The target is a choline-binding protein from Ligilactobacillus salivarius, possibly a single domain of it: MTIGEKYIPTQDKVVWYSDDGTMLYGWQNIDGKVYYFDKVTGKMTVGQKNIGGHWYLFDSKGVMQRGFQYISYQNKTVYYNKDGWMLYGHQLINGKKYYFNTITGAKE

The starting binder is a 115-residue nanobody: QLQLVESGGGLVQAGGSMRLSCAASRNVEYDSVGWHRQAPGKQRELVAKIFLRYTHYADSVKGRFTISRDNTKNTVYLQMNSLKVEDTAVYYCAAKLYDEPRQYWGQGTQVTVSS

Predicted structure:
Amino acid sequence: MTIGEKYIPTQDKVVWYSDDGTMLYGWQNIDGKVYYFDKVTGKMTVGQKNIGGHWYLFDSKGVMQRGFQYISYQNKTVYYNKDGWMLYGHQLINGKKYYFNTITGAKE
Amino acid sequence: QLQLVESGGGLVQAGGSMRLSCAASRNVEYDSVGWHRQAPGKQRELVAKIFLRYTHYADSVKGRFTISRDNTKNTVYLQMNSLKVEDTAVYYCAAKLYDEPRQYWGQGTQVTVSS
């Protein structure tokens, strides 16, 4: 019985099995960490992804990120709110005002 | 879009070691990056690949070759130990971007193992 994370080399994907052996799909909260698995293939999401019209960031372990994040491949800093959504425009964060480019989300 | 540049190839004696490098034009930490090789008259074959924290090796190189990655330098390495004449080939770096069907290739670097 396979439980938890499984790497499938022939398909270059990672999937997760619940403790009853079924593959996980969609949004999942596992031990307080938020993941997204493709609804068709079960493929774990990493990196930047648009889901339902919002941009998210998942780390190399598949965990949804919040707060200020440096996106090294785009050389920008962005902000993800508590729901994981990249924010744009004028924002008040912890009492401080910021402006994020309305197209890229880059902090200016 | 993505450019891959191999280096580190050359001539080496059997039993020796060599390290190949693959420099990517941008960060590839979320992508599957690996090495393929093609000997004269043979089909190109997968040697090793790295995806996130996972590695995968062809049976012919297990225990002798090690793939690794330095994301701060956008570089993937292939450490080749206990080299055999049969390892002689052109070695290509390849990357498959996550959530894309396209695979990107370097131009290759020659590795020649002499007896």

The site comprises target strand and loop residues from E5 to V14, K43 to Q48 and F58 to S60, plus helical S72 and Y73. The binder's CDR2 mainly covers the first stretch, while CDR1 and CDR3 converge around target V46. Numbering is sequential along each chain. All structures and binding effects here are computed, and none of these nanobodies has been made or assayed.

The first variant is F51G, and computed binding goes down sharply. In CDR2, F51 lies against target Y7, D12 and K13. Glycine leaves no side chain to fill that space, which probably explains why the binder can no longer be placed reliably.

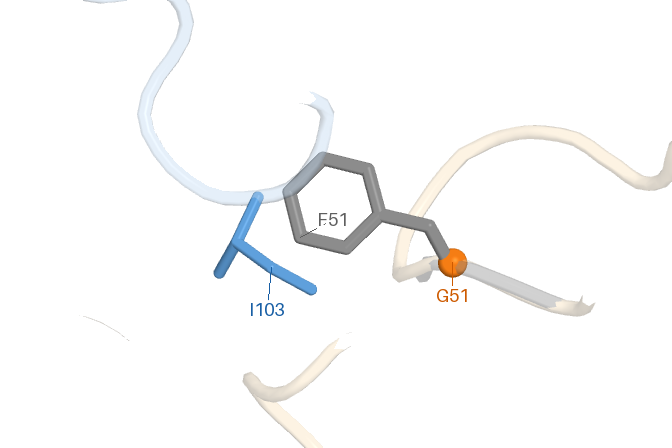
F51G near target I103, with the old binder laid onto the new pose (old side chain gray, new residue orange, target blue). Here and below, any dashes link polar atoms that lie close in one sampled model; only those that persist from model to model count as bonds in the text.

R26Y+K49V also sends computed binding far down. Binder R26 rests on target Y73, while binder K49 forms a salt bridge with target D12 and hydrogen-bonds to the P9 backbone. The variant has no trustworthy pose, and the two effects cannot be separated.

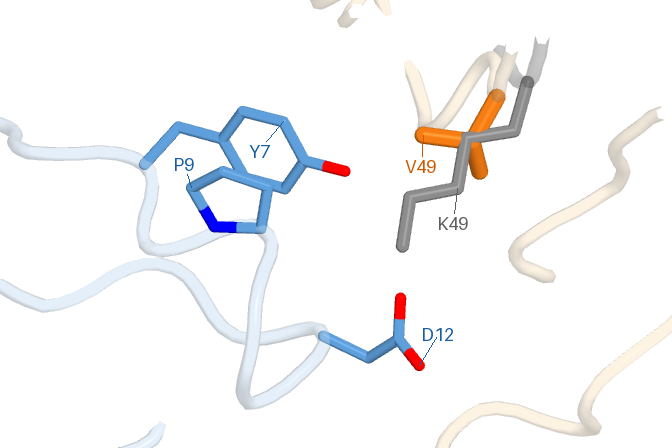
K49V with target Y7, P9 and D12.

With L52T, computed binding goes down. Threonine still touches target V46 and S60, but is shorter and more polar than leucine, so it probably covers them less well. Elsewhere, binder D99 loses its salt bridge to target K49.

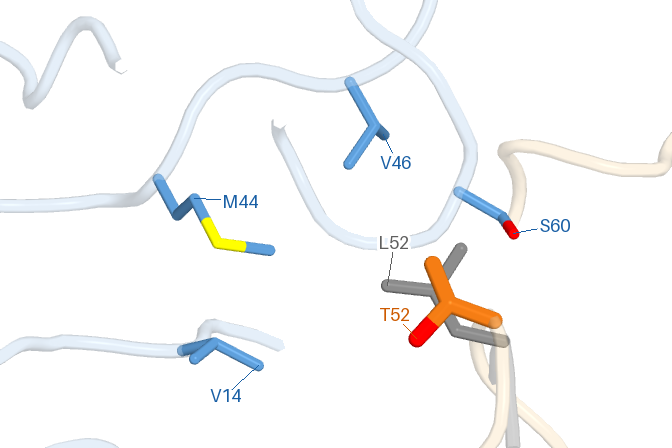
L52T among target V14, M44, V46 and S60.

K49L lowers computed binding. Leucine keeps contact with target P9, but cannot supply lysine's hydrogen bond or its salt bridge to D12. Binder K96 now pairs with D12, and the binder's Y98 backbone hydrogen-bonds to target K43, apparently without making up the loss.

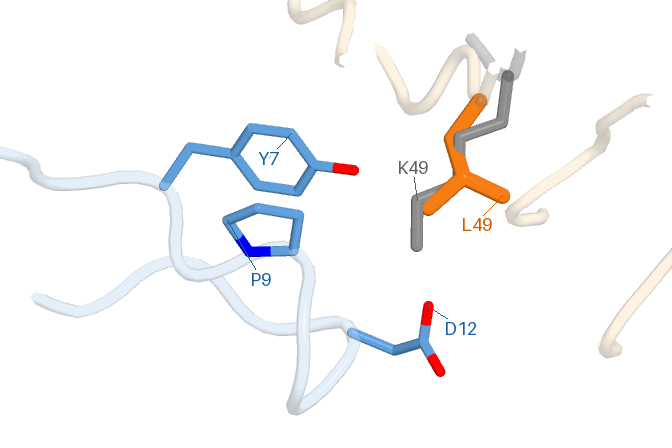
K49L beside target Y7, P9 and D12.

For Y30S+K49V, computed binding falls steeply. The pair removes both the CDR1 ring lying over target V46, G47 and S60 and the lysine that pairs with target D12. No dependable pose emerges, and either loss could be responsible.

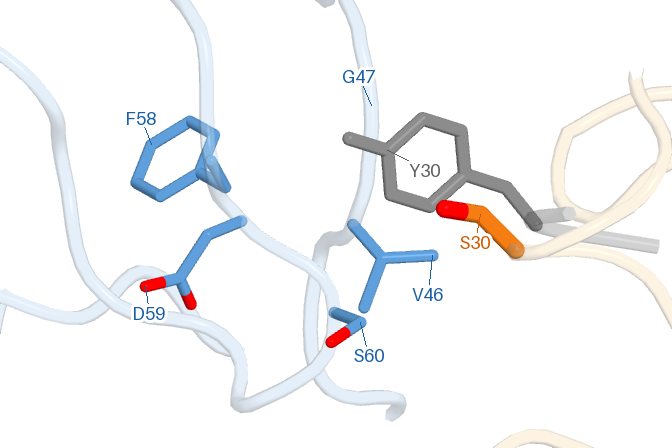
Y30S with target V46, G47, F58, D59 and S60.

S32V takes computed binding up, and this variant replaces the start as the working design. Serine in CDR1 hydrogen-bonds to target D12, whereas valine only rests against it. The contacts do not explain the gain, though a compact branched side chain may fill the space better.

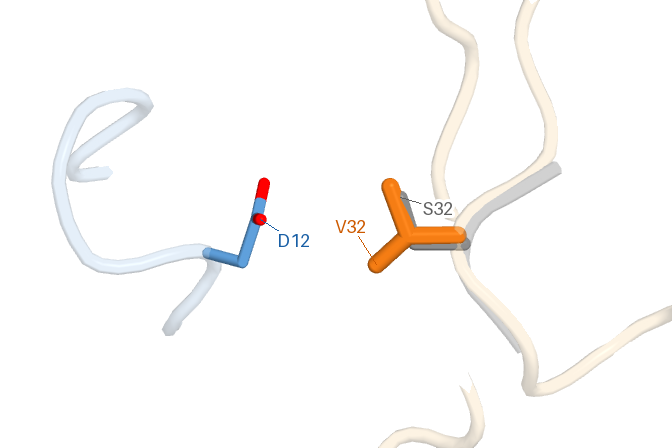
S32V beside target D12.

Against the working design, N27S+V32N brings computed binding down. Binder N27 only grazes target S72, and S27 has no stable partner. N32 touches target D12 as valine does. A polar amide may suit that spot less well, but neither substitution is isolated.

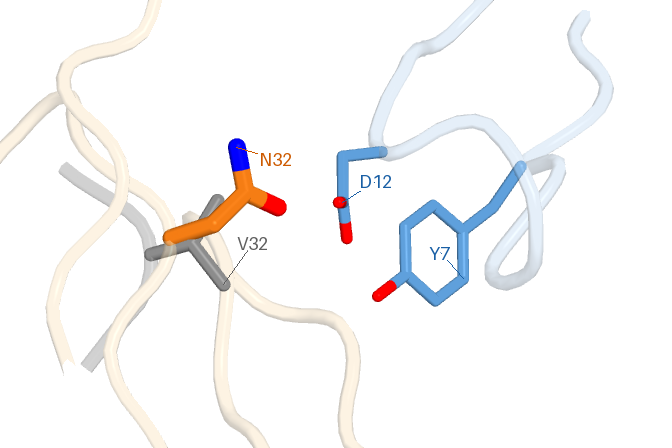
V32N with target Y7 and D12.

Q103E leaves computed binding about level and is not kept. Neither side chain at this CDR3 position holds a contact with the target, so the added charge seems to have nothing to act on.

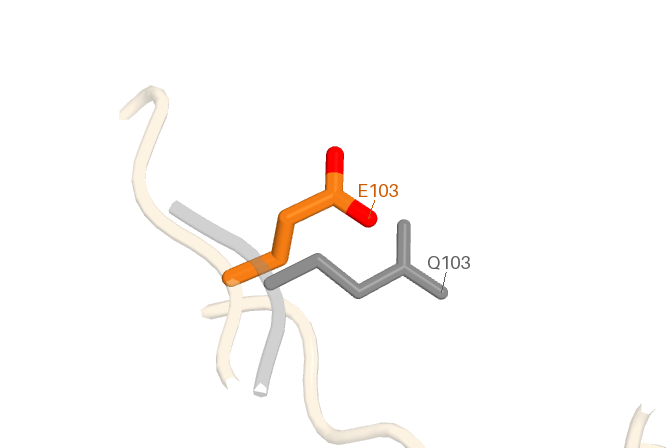
Q103E, with no target residue close enough to draw.

With V28S+Y54H, computed binding is essentially unchanged, and the working design stands. Binder position 28 has no lasting target contact either way. H54 keeps tyrosine's hydrogen bond to target E5 and its contact with Y7, but loses V14. Binder F51 gains contact with target D12 and K13, which may compensate.

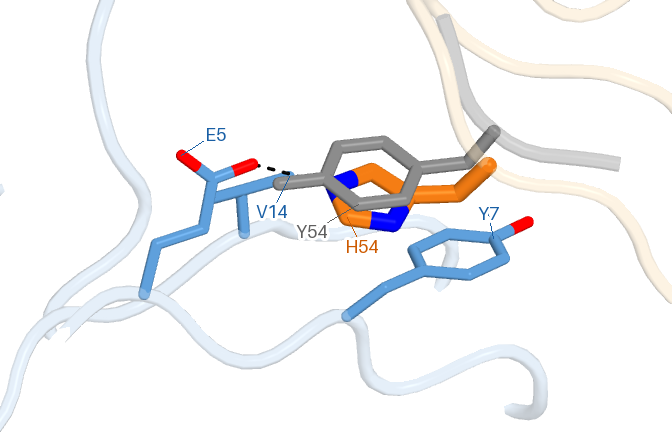
Y54H with target E5, Y7 and V14.

V32E drives computed binding far down. The glutamate sits against target D12, bringing like charges together, and repulsion is the likely cause. Binder Y98 also trades target K43 for G47, Q48 and Y73.

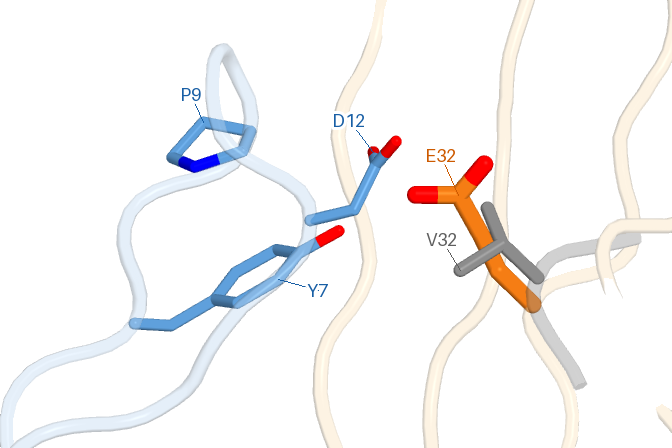
V32E near target Y7, P9 and D12.

After Y98D, computed binding holds about steady, and tyrosine is retained. In CDR3, Y98 lies against target K13, K43 and V46, with hydrogen bonds to K43 and the M44 backbone. Aspartate exchanges all this for a salt bridge to K43, apparently a fair trade.

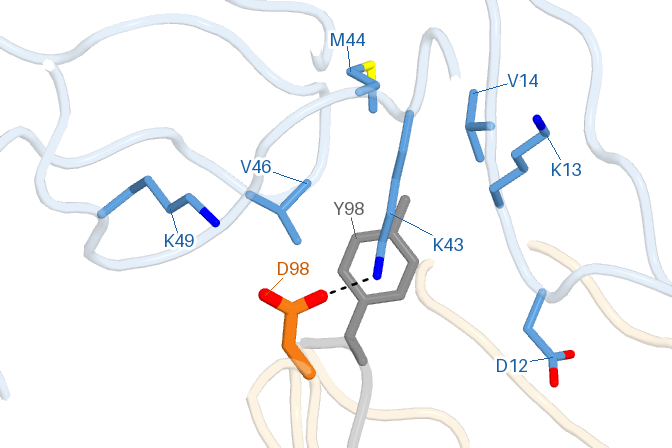
Y98D with the target's K13, K43, M44, V46 and K49.

E100N+P101D raises computed binding, and both substitutions join S32V in the working design. Neither original CDR3 residue steadily contacts the target, nor does N100. D101 forms a salt bridge with target K43, and binder K96 settles against target D12. Moving the negative charge along the loop may help, as may removing proline's constraint, but the credit belongs to the pair.

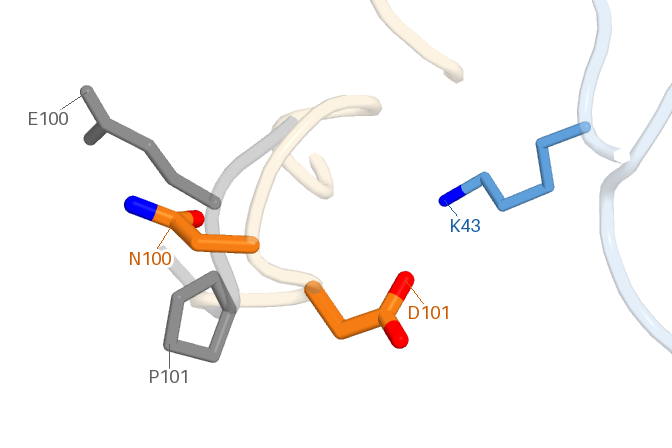
E100N+P101D with target K43.

Computed binding with V32Y goes down heavily. Tyrosine adds a hydrogen bond to the target's D12 backbone, but binder Y98 loses its contact with target K13 and its hydrogen bond to the V14 backbone. The ring is probably too bulky here and disturbs its neighbours.

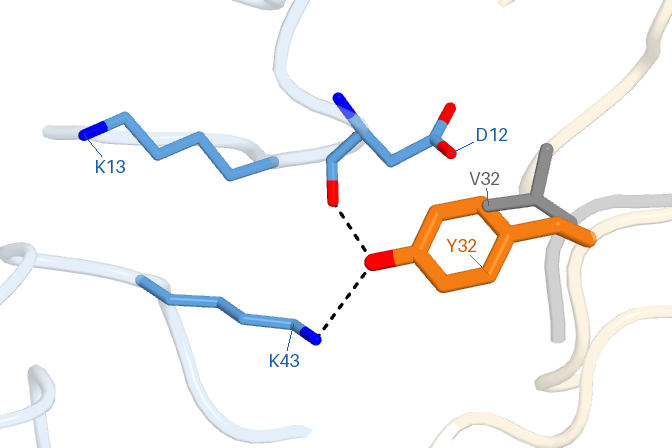
V32Y with target D12, K13 and K43.

F51V+Y54V produces a large drop in computed binding. Both valines still touch target Y7, but neither reaches V14 as the rings do, and the hydrogen bond to target E5 disappears. Contacts with target P9, K13 and Y73 are lost elsewhere, suggesting that the whole interface loosens.

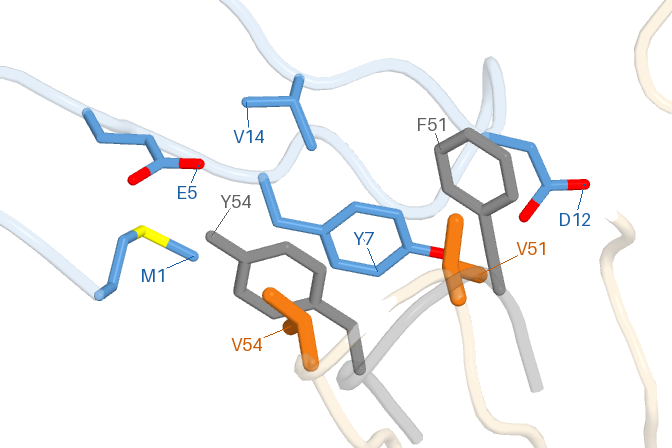
F51V+Y54V with target E5, Y7, D12 and V14.

With F51Y, computed binding goes up, and the substitution is carried forward. In this background phenylalanine touches target Y7 and V14, while tyrosine also reaches D12 and K13. Its hydroxyl may suit that charged edge. Binder Y30 gains contact with target D59 and Y54 with E5, while binder Y98 leaves target K13 and V14 for G47.

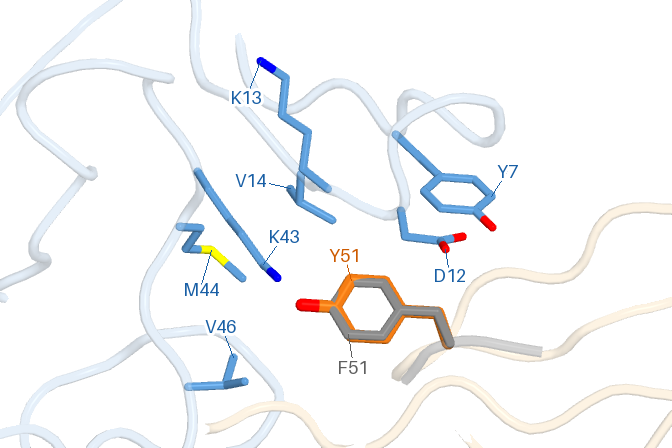
F51Y among target Y7, D12, K13 and V14.

K49N+Y98R pushes computed binding a long way down. Binder N49 merely brushes target Y7 and D12, lacking lysine's salt bridge and hydrogen bond. Binder R98 hydrogen-bonds to target Y73 but gives up tyrosine's hold on V46, G47 and the Q48 backbone. The K49L result suggests that losing lysine contributes, though arginine's share is unknown.

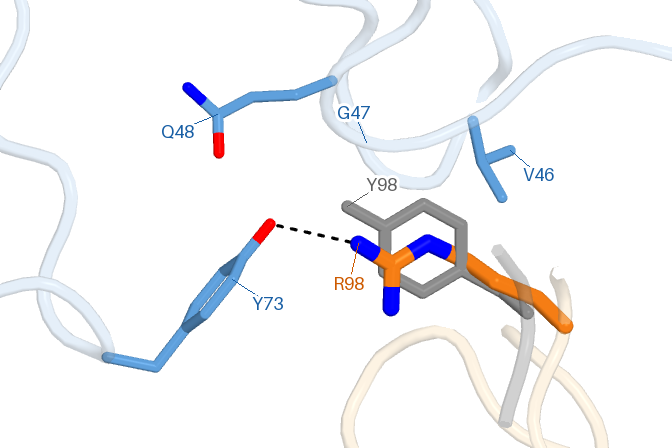
Y98R with target V46, G47, Q48 and Y73.

Y98P cuts computed binding sharply. Proline makes a backbone hydrogen bond to target K43, and binder D99 pairs with target K49, but tyrosine's contacts with V46, G47 and Q48 are gone. Binder Y51 and K96 also lose their close fit against target D12. Since aspartate is tolerated in an earlier background, proline may be distorting the loop as well as removing the ring.

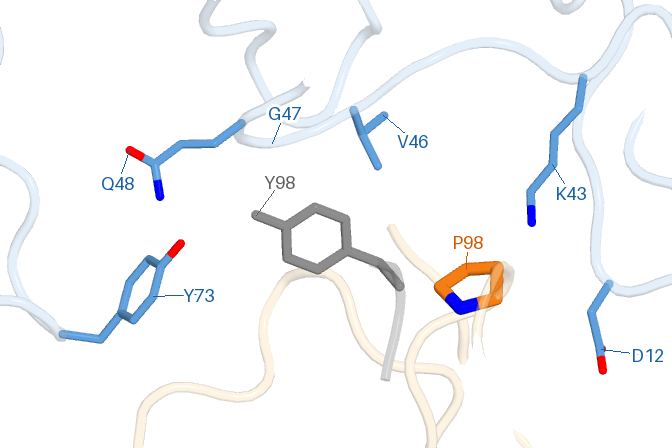
Y98P with target D12, K43, V46, G47 and Q48.

The best design overall is S32V+F51Y+E100N+P101D, with computed binding far above the start and a confidently predicted interface: QLQLVESGGGLVQAGGSMRLSCAASRNVEYDVVGWHRQAPGKQRELVAKIYLRYTHYADSVKGRFTISRDNTKNTVYLQMNSLKVEDTAVYYCAAKLYDNDRQYWGQGTQVTVSS

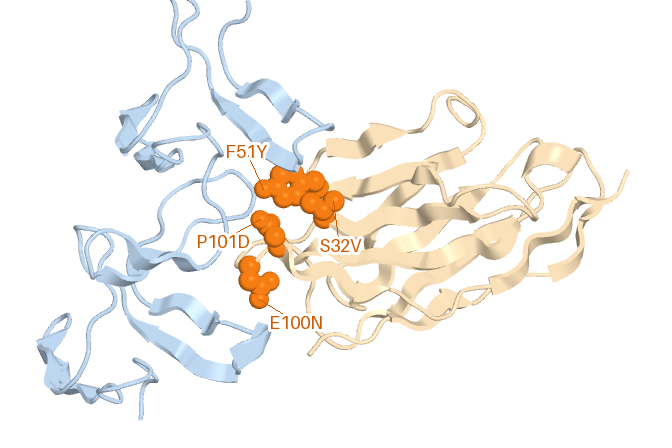
The final complex, with the target pale blue, the binder pale orange and side chains that differ from the start as orange spheres.

The predictions favor a binder that surrounds target D12 with complementary charge and well-fitted side chains. Binder K49 and K96 supply the salt bridges, and compact, nonpolar valine does best at position 32. Over target Y7 and V14 they favor rings at binder positions 51 and 54: preferably tyrosine at 51, and at 54 one that can hydrogen-bond to target E5, which also pairs with binder R53.

Around target V46, the modelled interface rests on binder Y30, L52 and Y98. Leucine is preferred to threonine at 52, while 98 can trade its ring for an acid that reaches target K43. E100N+P101D is favored as a pair, although the D101 salt bridge does not persist in the final model. The predictions argue against an acid or a bulky ring at binder position 32, losing the lysine at 49, stripping the CDR2 rings, and proline at 98.